Side-chain replacements in a nanobody against a bacterial DUF3291 protein

The target is a bacterial protein containing a DUF3291 domain, and the sequence used may represent just one domain of it. The site is a largely hydrophobic helical surface with neighbouring strand and loop residues.

Target sequence: MPVVSVTRLRLRSAWFLPAFLFHAIRSQLQSKRAAGNISTQVLNDANLAFWTLTVWRDKDAMRAYMISGAHKTAMPKLMAWCDEAAMADWTQDHPAPPSWADAHKRLIAEGRRSKVRQPSRRQLDFVIPPPRA

Starting nanobody sequence: QVQLQESGGGLVQPGGSLRLSCAASGSTFIILFAGWYRQVPGKERELVATIFFNGSTLFADSARGRFTISRGNAKNTVYLQMNNLKPEDTAVYYCWSVVIGEKVDETWGQGTQVTVSS

Modelled complex:
Amino acid sequence: MPVVSVTRLRLRSAWFLPAFLFHAIRSQLQSKRAAGNISTQVLNDANLAFWTLTVWRDKDAMRAYMISGAHKTAMPKLMAWCDEAAMADWTQDHPAPPSWADAHKRLIAEGRRSKVRQPSRRQLDFVIPPPRA
Amino acid sequence: QVQLQESGGGLVQPGGSLRLSCAASGSTFIILFAGWYRQVPGKERELVATIFFNGSTLFADSARGRFTISRGNAKNTVYLQMNNLKPEDTAVYYCWSVVIGEKVDETWGQGTQVTVSS
Repeated sequence: MPVVSVTRLRLRSAWFLPAFLFHAIRSQLQSKRAAGNISTQVLNDANLAFWTLTVWRDKDAMRAYMISGAHKTAMPKLMAWCDEAAMADWTQDHPAPPSWADAHKRLIAEGRRSKVRQPSRRQLDFVIPPPRA
Repeated sequence: QVQLQESGGGLVQPGGSLRLSCAASGSTFIILFAGWYRQVPGKERELVATIFFNGSTLFADSARGRFTISRGNAKNTVYLQMNNLKPEDTAVYYCWSVVIGEKVDETWGQGTQVTVSS
């Protein structure tokens, strides 16, 4: 059963952009090479927001990616750099990635906030602007 | 290992222009992201401009409308064109890049001084 994961991250300052992009591209490459990855898509949104959408063969494949390698190394840094961070994952009966609009709807309905060190008002209120694709 | 060399800094009158260059050299690589930061003594480094692989750009508010960032034809050099310079633009300017070759690397240059005399 395919699993979809969506993450939206917003940097609290452009100061972190070089380090963020370094870790983001490493995580993206890790996901594309990971066993069980079906697709990896990213979106550079407005206001220093960045979306990642991945589709996996099953939940075990997704979990193995998330707890290892570049993705694992980046997580503590992301909590310090971001003032907004939210994620959702779900199963579906087909491997095709959802649209960014549908991923946003799932994130609002079923998502959870990550523990960022300096949350924005939108983070505290769980307000997630729609992606600008 | 990729190395970055900045050039084009110097002393300029208010209202003048400078063009900073950042040349990347080393083993085979592709520049994915590049840009410029600046640092005034006693202050944090701040973003000036970033250019993405697809050519899109991001500017700090202080640079928007006055500065332009671009790549050279060979894509191993990144330029920052700075126009209508002000004393507030006085800083050390650092080039940075994220490159991909055998692996992904983040690299910074040594910095180049820009001084806008009042």

Residues are numbered sequentially along each chain, without an antibody numbering scheme. All structures and binding outcomes here are computed, and none has been measured.

The helical part of the site runs from the target's Ala14 to Leu29, with Asn44 and Phe50 on nearby strands. The nanobody meets it with all three CDR loops and several framework residues. Each variant is compared with the parent sequence, meaning the best design up to that point.

Binding is evaluated for alanine in place of Phe53 in the binder's CDR2, which is predicted to help. Neither side chain makes a steady contact with the target, so the contacts do not explain the gain. Ala53 enters the parent sequence.

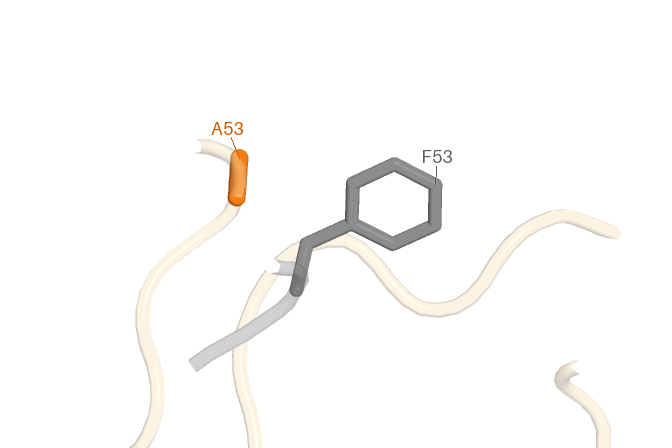
Alanine in place of Phe53, with the old side chain gray and the new one orange; target residues, blue in these close-ups, are too distant to be drawn. Here and below, any dashes link polar atoms that lie close in one sampled model; a bond that most other predictions lack is treated as absent in the text.

According to the structural model, tryptophan in place of Leu32 in CDR1 decreases binding. Both residues pack against the target's Ile25, so the larger ring finds no new partner and may simply fit less well. Leu32 stays.

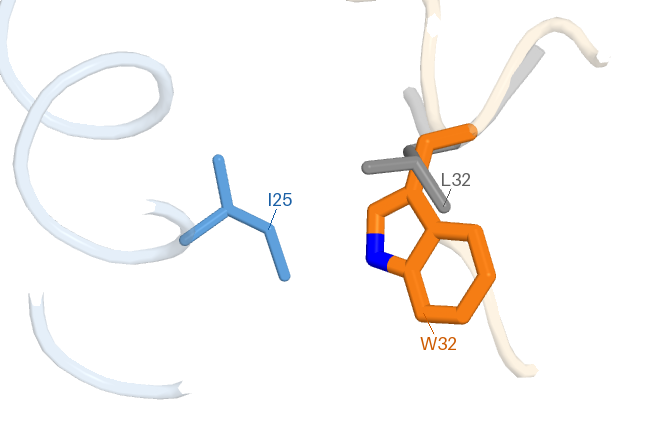
Tryptophan in place of Leu32, with the target's Ile25.

Here glutamine in place of Ser56, phenylalanine in place of Trp96 and arginine in place of Val98 together lower predicted binding sharply. In the parent sequence, Ser56 grazes the target's Asn44, Trp96 lies against Pro18 and Leu21, and Val98 against Phe22. The variant yields no reliable bound structure. A smaller ring and a charge on a nonpolar surface are both plausible causes, but their effects cannot be separated. All three replacements are dropped.

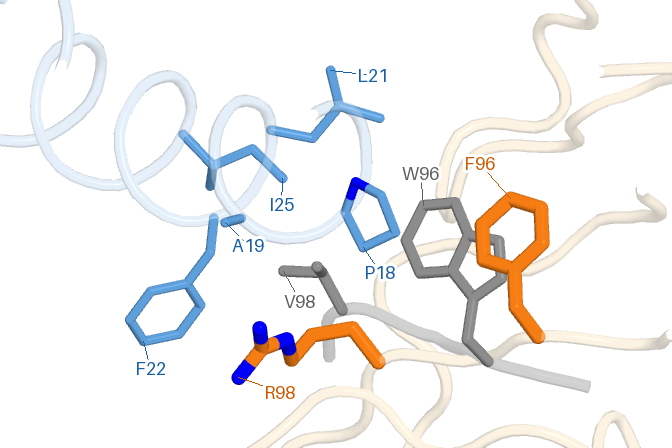
Arginine in place of Val98 and phenylalanine in place of Trp96, with the target's Pro18, Ala19, Leu21, Phe22 and Ile25.

A variant with asparagine in place of Ser56, histidine in place of Trp96 and glutamine in place of Asp105 is predicted to hurt binding badly. Again the model cannot place the nanobody with confidence, and the variant is set aside. Ser56 and Asp105 only brush the target, at Asn44 and Phe22 respectively, so losing Trp96's broad cover of Pro18 and Leu21 is the natural suspect. However, both variants that replace Trp96 also replace Ser56, so neither isolates it.

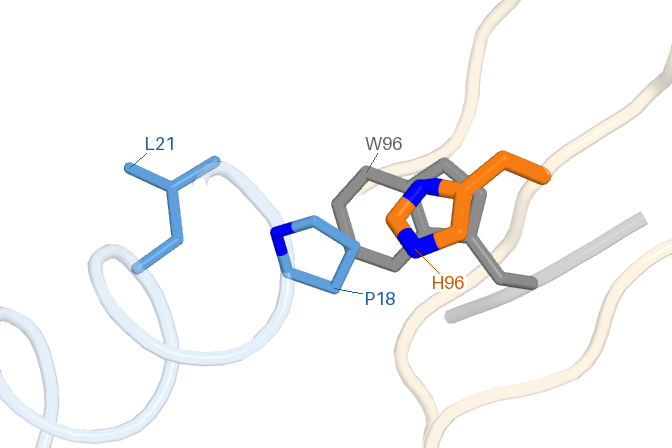
Histidine in place of Trp96, with the target's Pro18 and Leu21.

In the model, methionine in place of Phe52 in CDR2 greatly decreases binding. The parent's ring touches the target's Leu21, Asn44 and Phe50, bridging helix and strands, while the variant has no dependable bound arrangement. Methionine is also hydrophobic, which suggests that the flat, rigid shape of the ring matters. Phe52 is retained.

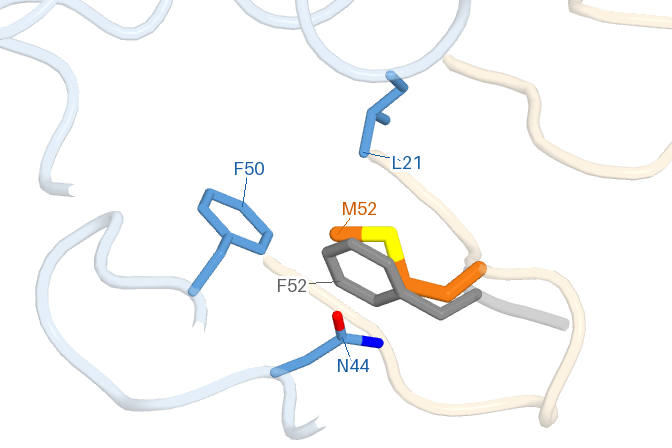
Methionine in place of Phe52, with the target's Leu21, Asn44 and Phe50.

Here leucine in place of Glu106 in CDR3 raises predicted binding substantially. Both side chains pack against the target's Pro18 and Phe22. These nonpolar partners offer nothing to a carboxylate, so leucine probably covers them without the cost of drawing a charge out of water. The framework adjusts too: the binder's Tyr37 loses its contact with Pro18 and its hydrogen bond to the Ala14 backbone but gains Trp15, and the binder's Leu47 gains Pro18. Leu106 joins Ala53 in the parent sequence.

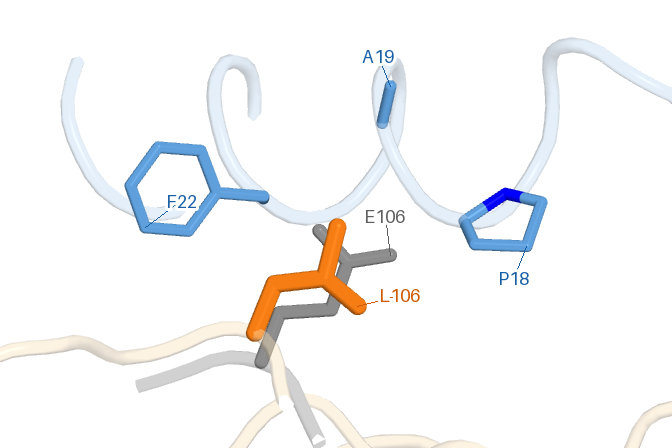
Leucine in place of Glu106, with the target's Pro18, Ala19 and Phe22.

Aspartate in place of Glu102 in CDR3 is predicted neither to help nor to hurt binding. The charge is conserved and neither residue engages the target steadily. Glu102 stays.

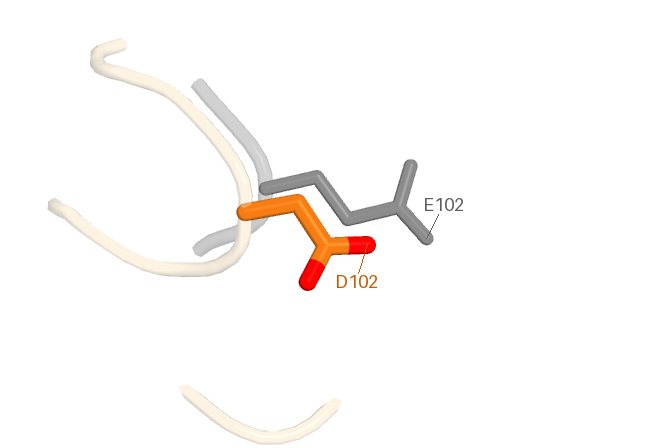
Aspartate in place of Glu102, with no target residue near enough to draw.

According to the structural model, leucine in place of Ile100 in CDR3 leaves binding essentially unaffected. Either isomer only skims the target's Leu29, where a change in branching apparently matters little. The parent sequence is unchanged.

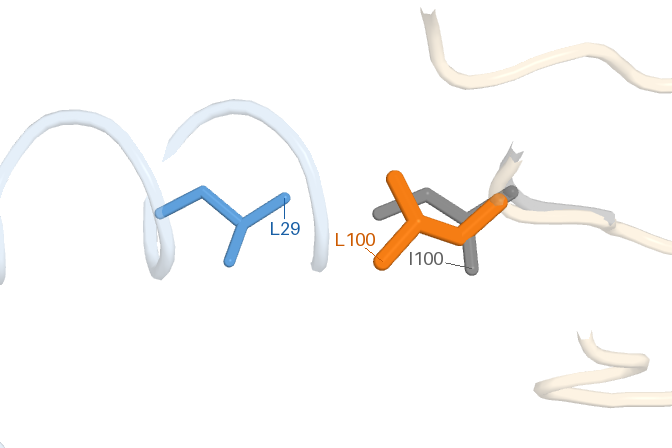
Leucine in place of Ile100, with the target's Leu29.

Here glutamate in place of Phe52 lowers predicted binding steeply. It forms a hydrogen bond to the target's Asn44 but gives up the ring's packing on Leu21, Asn44 and Phe50. The binder's Leu47 also loses the target's Leu17 and Pro18, while Tyr37 returns to Ala14 and Pro18. As with methionine, the likely problem is the missing aromatic surface, for which a hydrogen bond seems poor compensation. Phe52 remains.

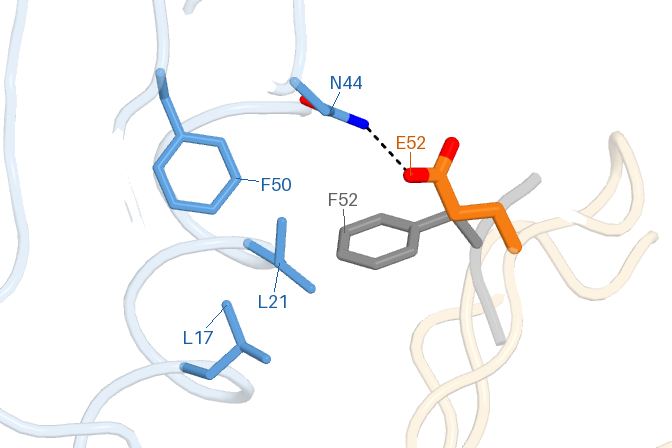
Glutamate in place of Phe52, with the target's Leu17, Leu21, Asn44 and Phe50.

Binding is evaluated for isoleucine in place of Thr50 in CDR2, which is predicted to hurt it severely. Isoleucine still packs on the target's Leu17, but the binder's Phe52 loses the target's Phe50, and Leu47 loses Pro18. Tyr37 again recovers Ala14 and Pro18. The extra bulk may prevent neighbouring side chains from settling against the target, so Thr50 is kept.

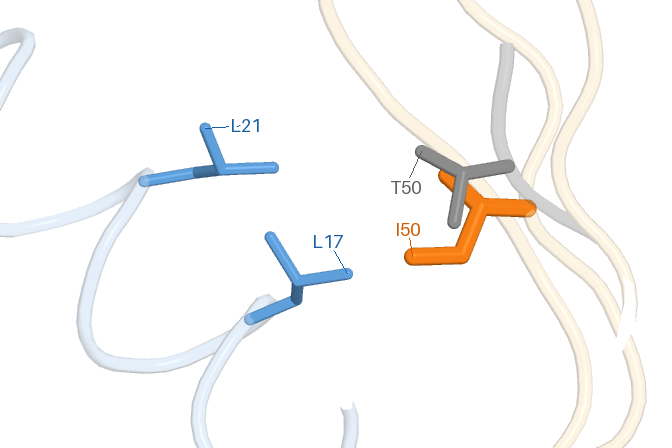
Isoleucine in place of Thr50, with the target's Leu17 and Leu21.

The model indicates that aspartate in place of Thr50 decreases binding, though less than isoleucine does. Aspartate hardly reaches the target's Leu17. The binder's Leu47 loses Leu17 and Pro18, Phe52 loses Asn44, and Tyr37 regains Ala14 and Pro18. Taken together, the two replacements suggest a position that wants a small, uncharged residue with some nonpolar surface. Thr50 stays.

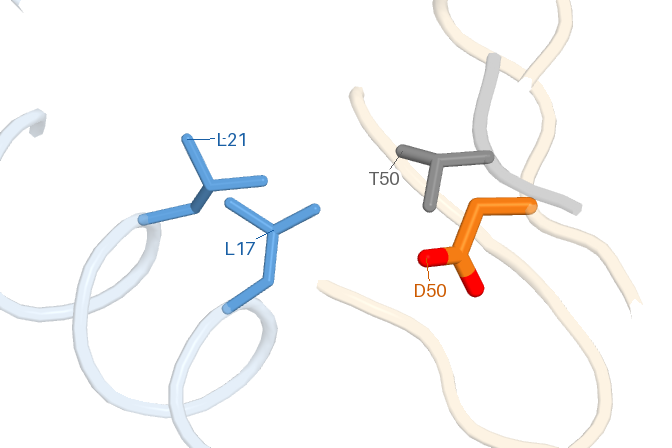
Aspartate in place of Thr50, with the target's Leu17 and Leu21.

Here histidine in place of Phe33, serine in place of Val99 and leucine in place of Ile100 together raise predicted binding. His33 in CDR1 keeps a ring against the target's Leu21 and Ile25, position 99 has no steady contact before or after, and Leu100 still skims Leu29. Tyr37 trades Trp15 for Pro18 and the Ala14 hydrogen bond, while Leu47 loses Leu17 and Pro18. Similar shifts occur in variants that fare worse, so they do not explain the gain. Leu100 alone is neutral, which points toward His33, Ser99 or the combination. All three enter the parent sequence.

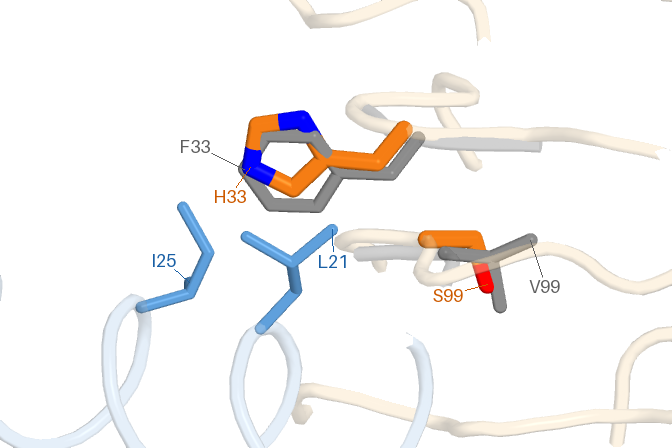
Histidine in place of Phe33 and serine in place of Val99, with the target's Leu21 and Ile25.

Threonine in place of Ile30 in CDR1 neither helps nor hurts predicted binding. Neither residue has a steady target contact. The binder's Leu100 now packs against the target's Leu29, without evident benefit, and Ile30 is kept.

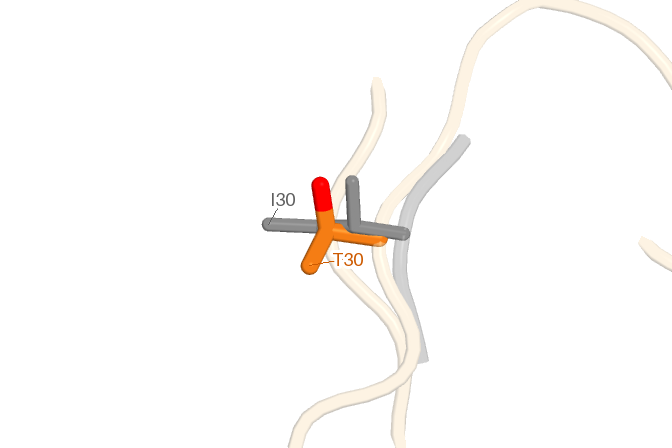
Threonine in place of Ile30, with no target residue within drawing range.

According to the structural model, aspartate in place of Glu102, now in the updated parent sequence, leaves binding about the same. The position still has no lasting contact with the target, and Glu102 stays.

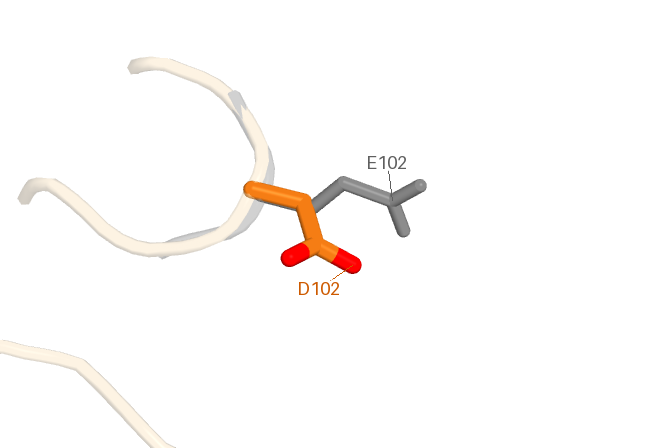
Aspartate in place of Glu102, with no target residue close enough to show.

Here valine in place of Phe29 in CDR1 keeps predicted binding steady. Neither side chain rests on the target, so removing this ring costs no packing at the interface. The replacement is not adopted.

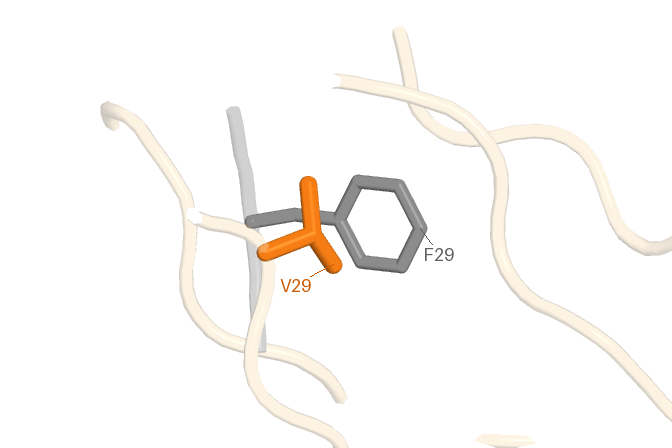
Valine in place of Phe29, with no target residue near enough to appear.

Binding is evaluated for threonine in place of Ile30, asparagine in place of Gly55 and histidine in place of Asp105, which together are predicted to make little difference. Positions 30 and 55 lack steady contacts, and His105 brushes the target's Phe22 just as aspartate does. None is carried forward.

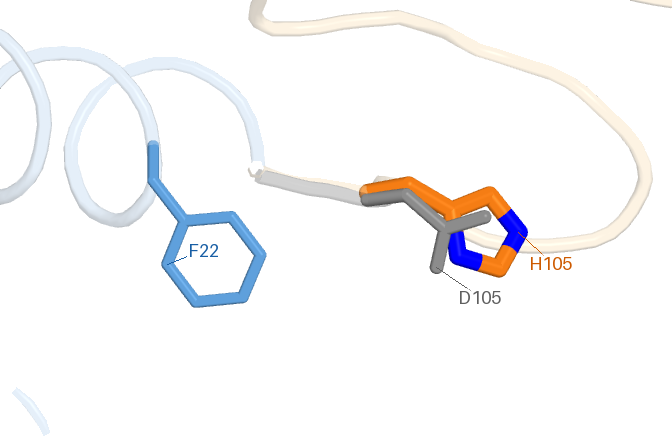
Histidine in place of Asp105, with the target's Phe22.

The best design overall carries His33, Ala53, Ser99, Leu100 and Leu106. It is predicted to bind far better than the starting nanobody, and its interface is modelled with confidence.

Final sequence: QVQLQESGGGLVQPGGSLRLSCAASGSTFIILHAGWYRQVPGKERELVATIFANGSTLFADSARGRFTISRGNAKNTVYLQMNNLKPEDTAVYYCWSVSLGEKVDLTWGQGTQVTVSS

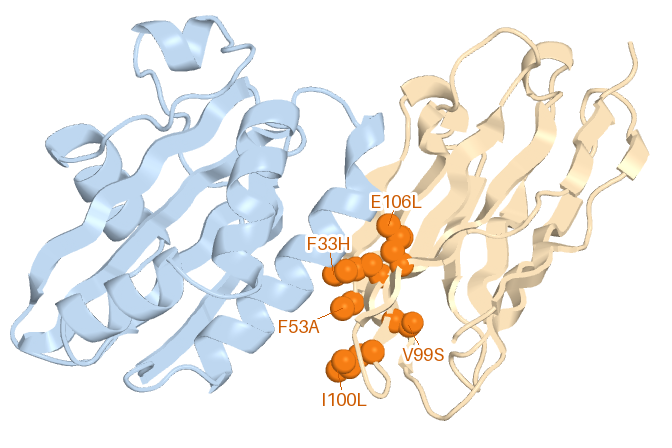
The whole final complex, with the target pale blue, the binder pale orange and side chains that differ from the start as orange spheres.

For this target, the predictions favor close, mostly nonpolar packing along the helix. The binder's Trp96, Leu106 and Trp108 cover the target's Pro18, while Val98, Val104 and Leu106 cover Phe22, and leucine is strongly preferred to glutamate at 106. Leu21 and Ile25 are met by Val98 and a ring at 33, with leucine preferred to tryptophan at 32. Phe52 links Leu21 to the strands and appears to need its aromatic ring, while position 50 favors small, neutral threonine against Leu17. The framework's Tyr37, Arg45 and Leu47 meet the Ala14 and Trp15 end of the site, although Tyr37's hydrogen bond does not track the outcomes.

The predictions argue against charge at 50, 52 or 106 and extra bulk at 32 or 50. Trp96, Val98 and Ser56 are safest left alone, though the evidence comes only from combined replacements. Alanine is favored over phenylalanine at 53, and positions 29, 30, 55, 100, 102 and 105 tolerate the replacements tried with little predicted effect on binding.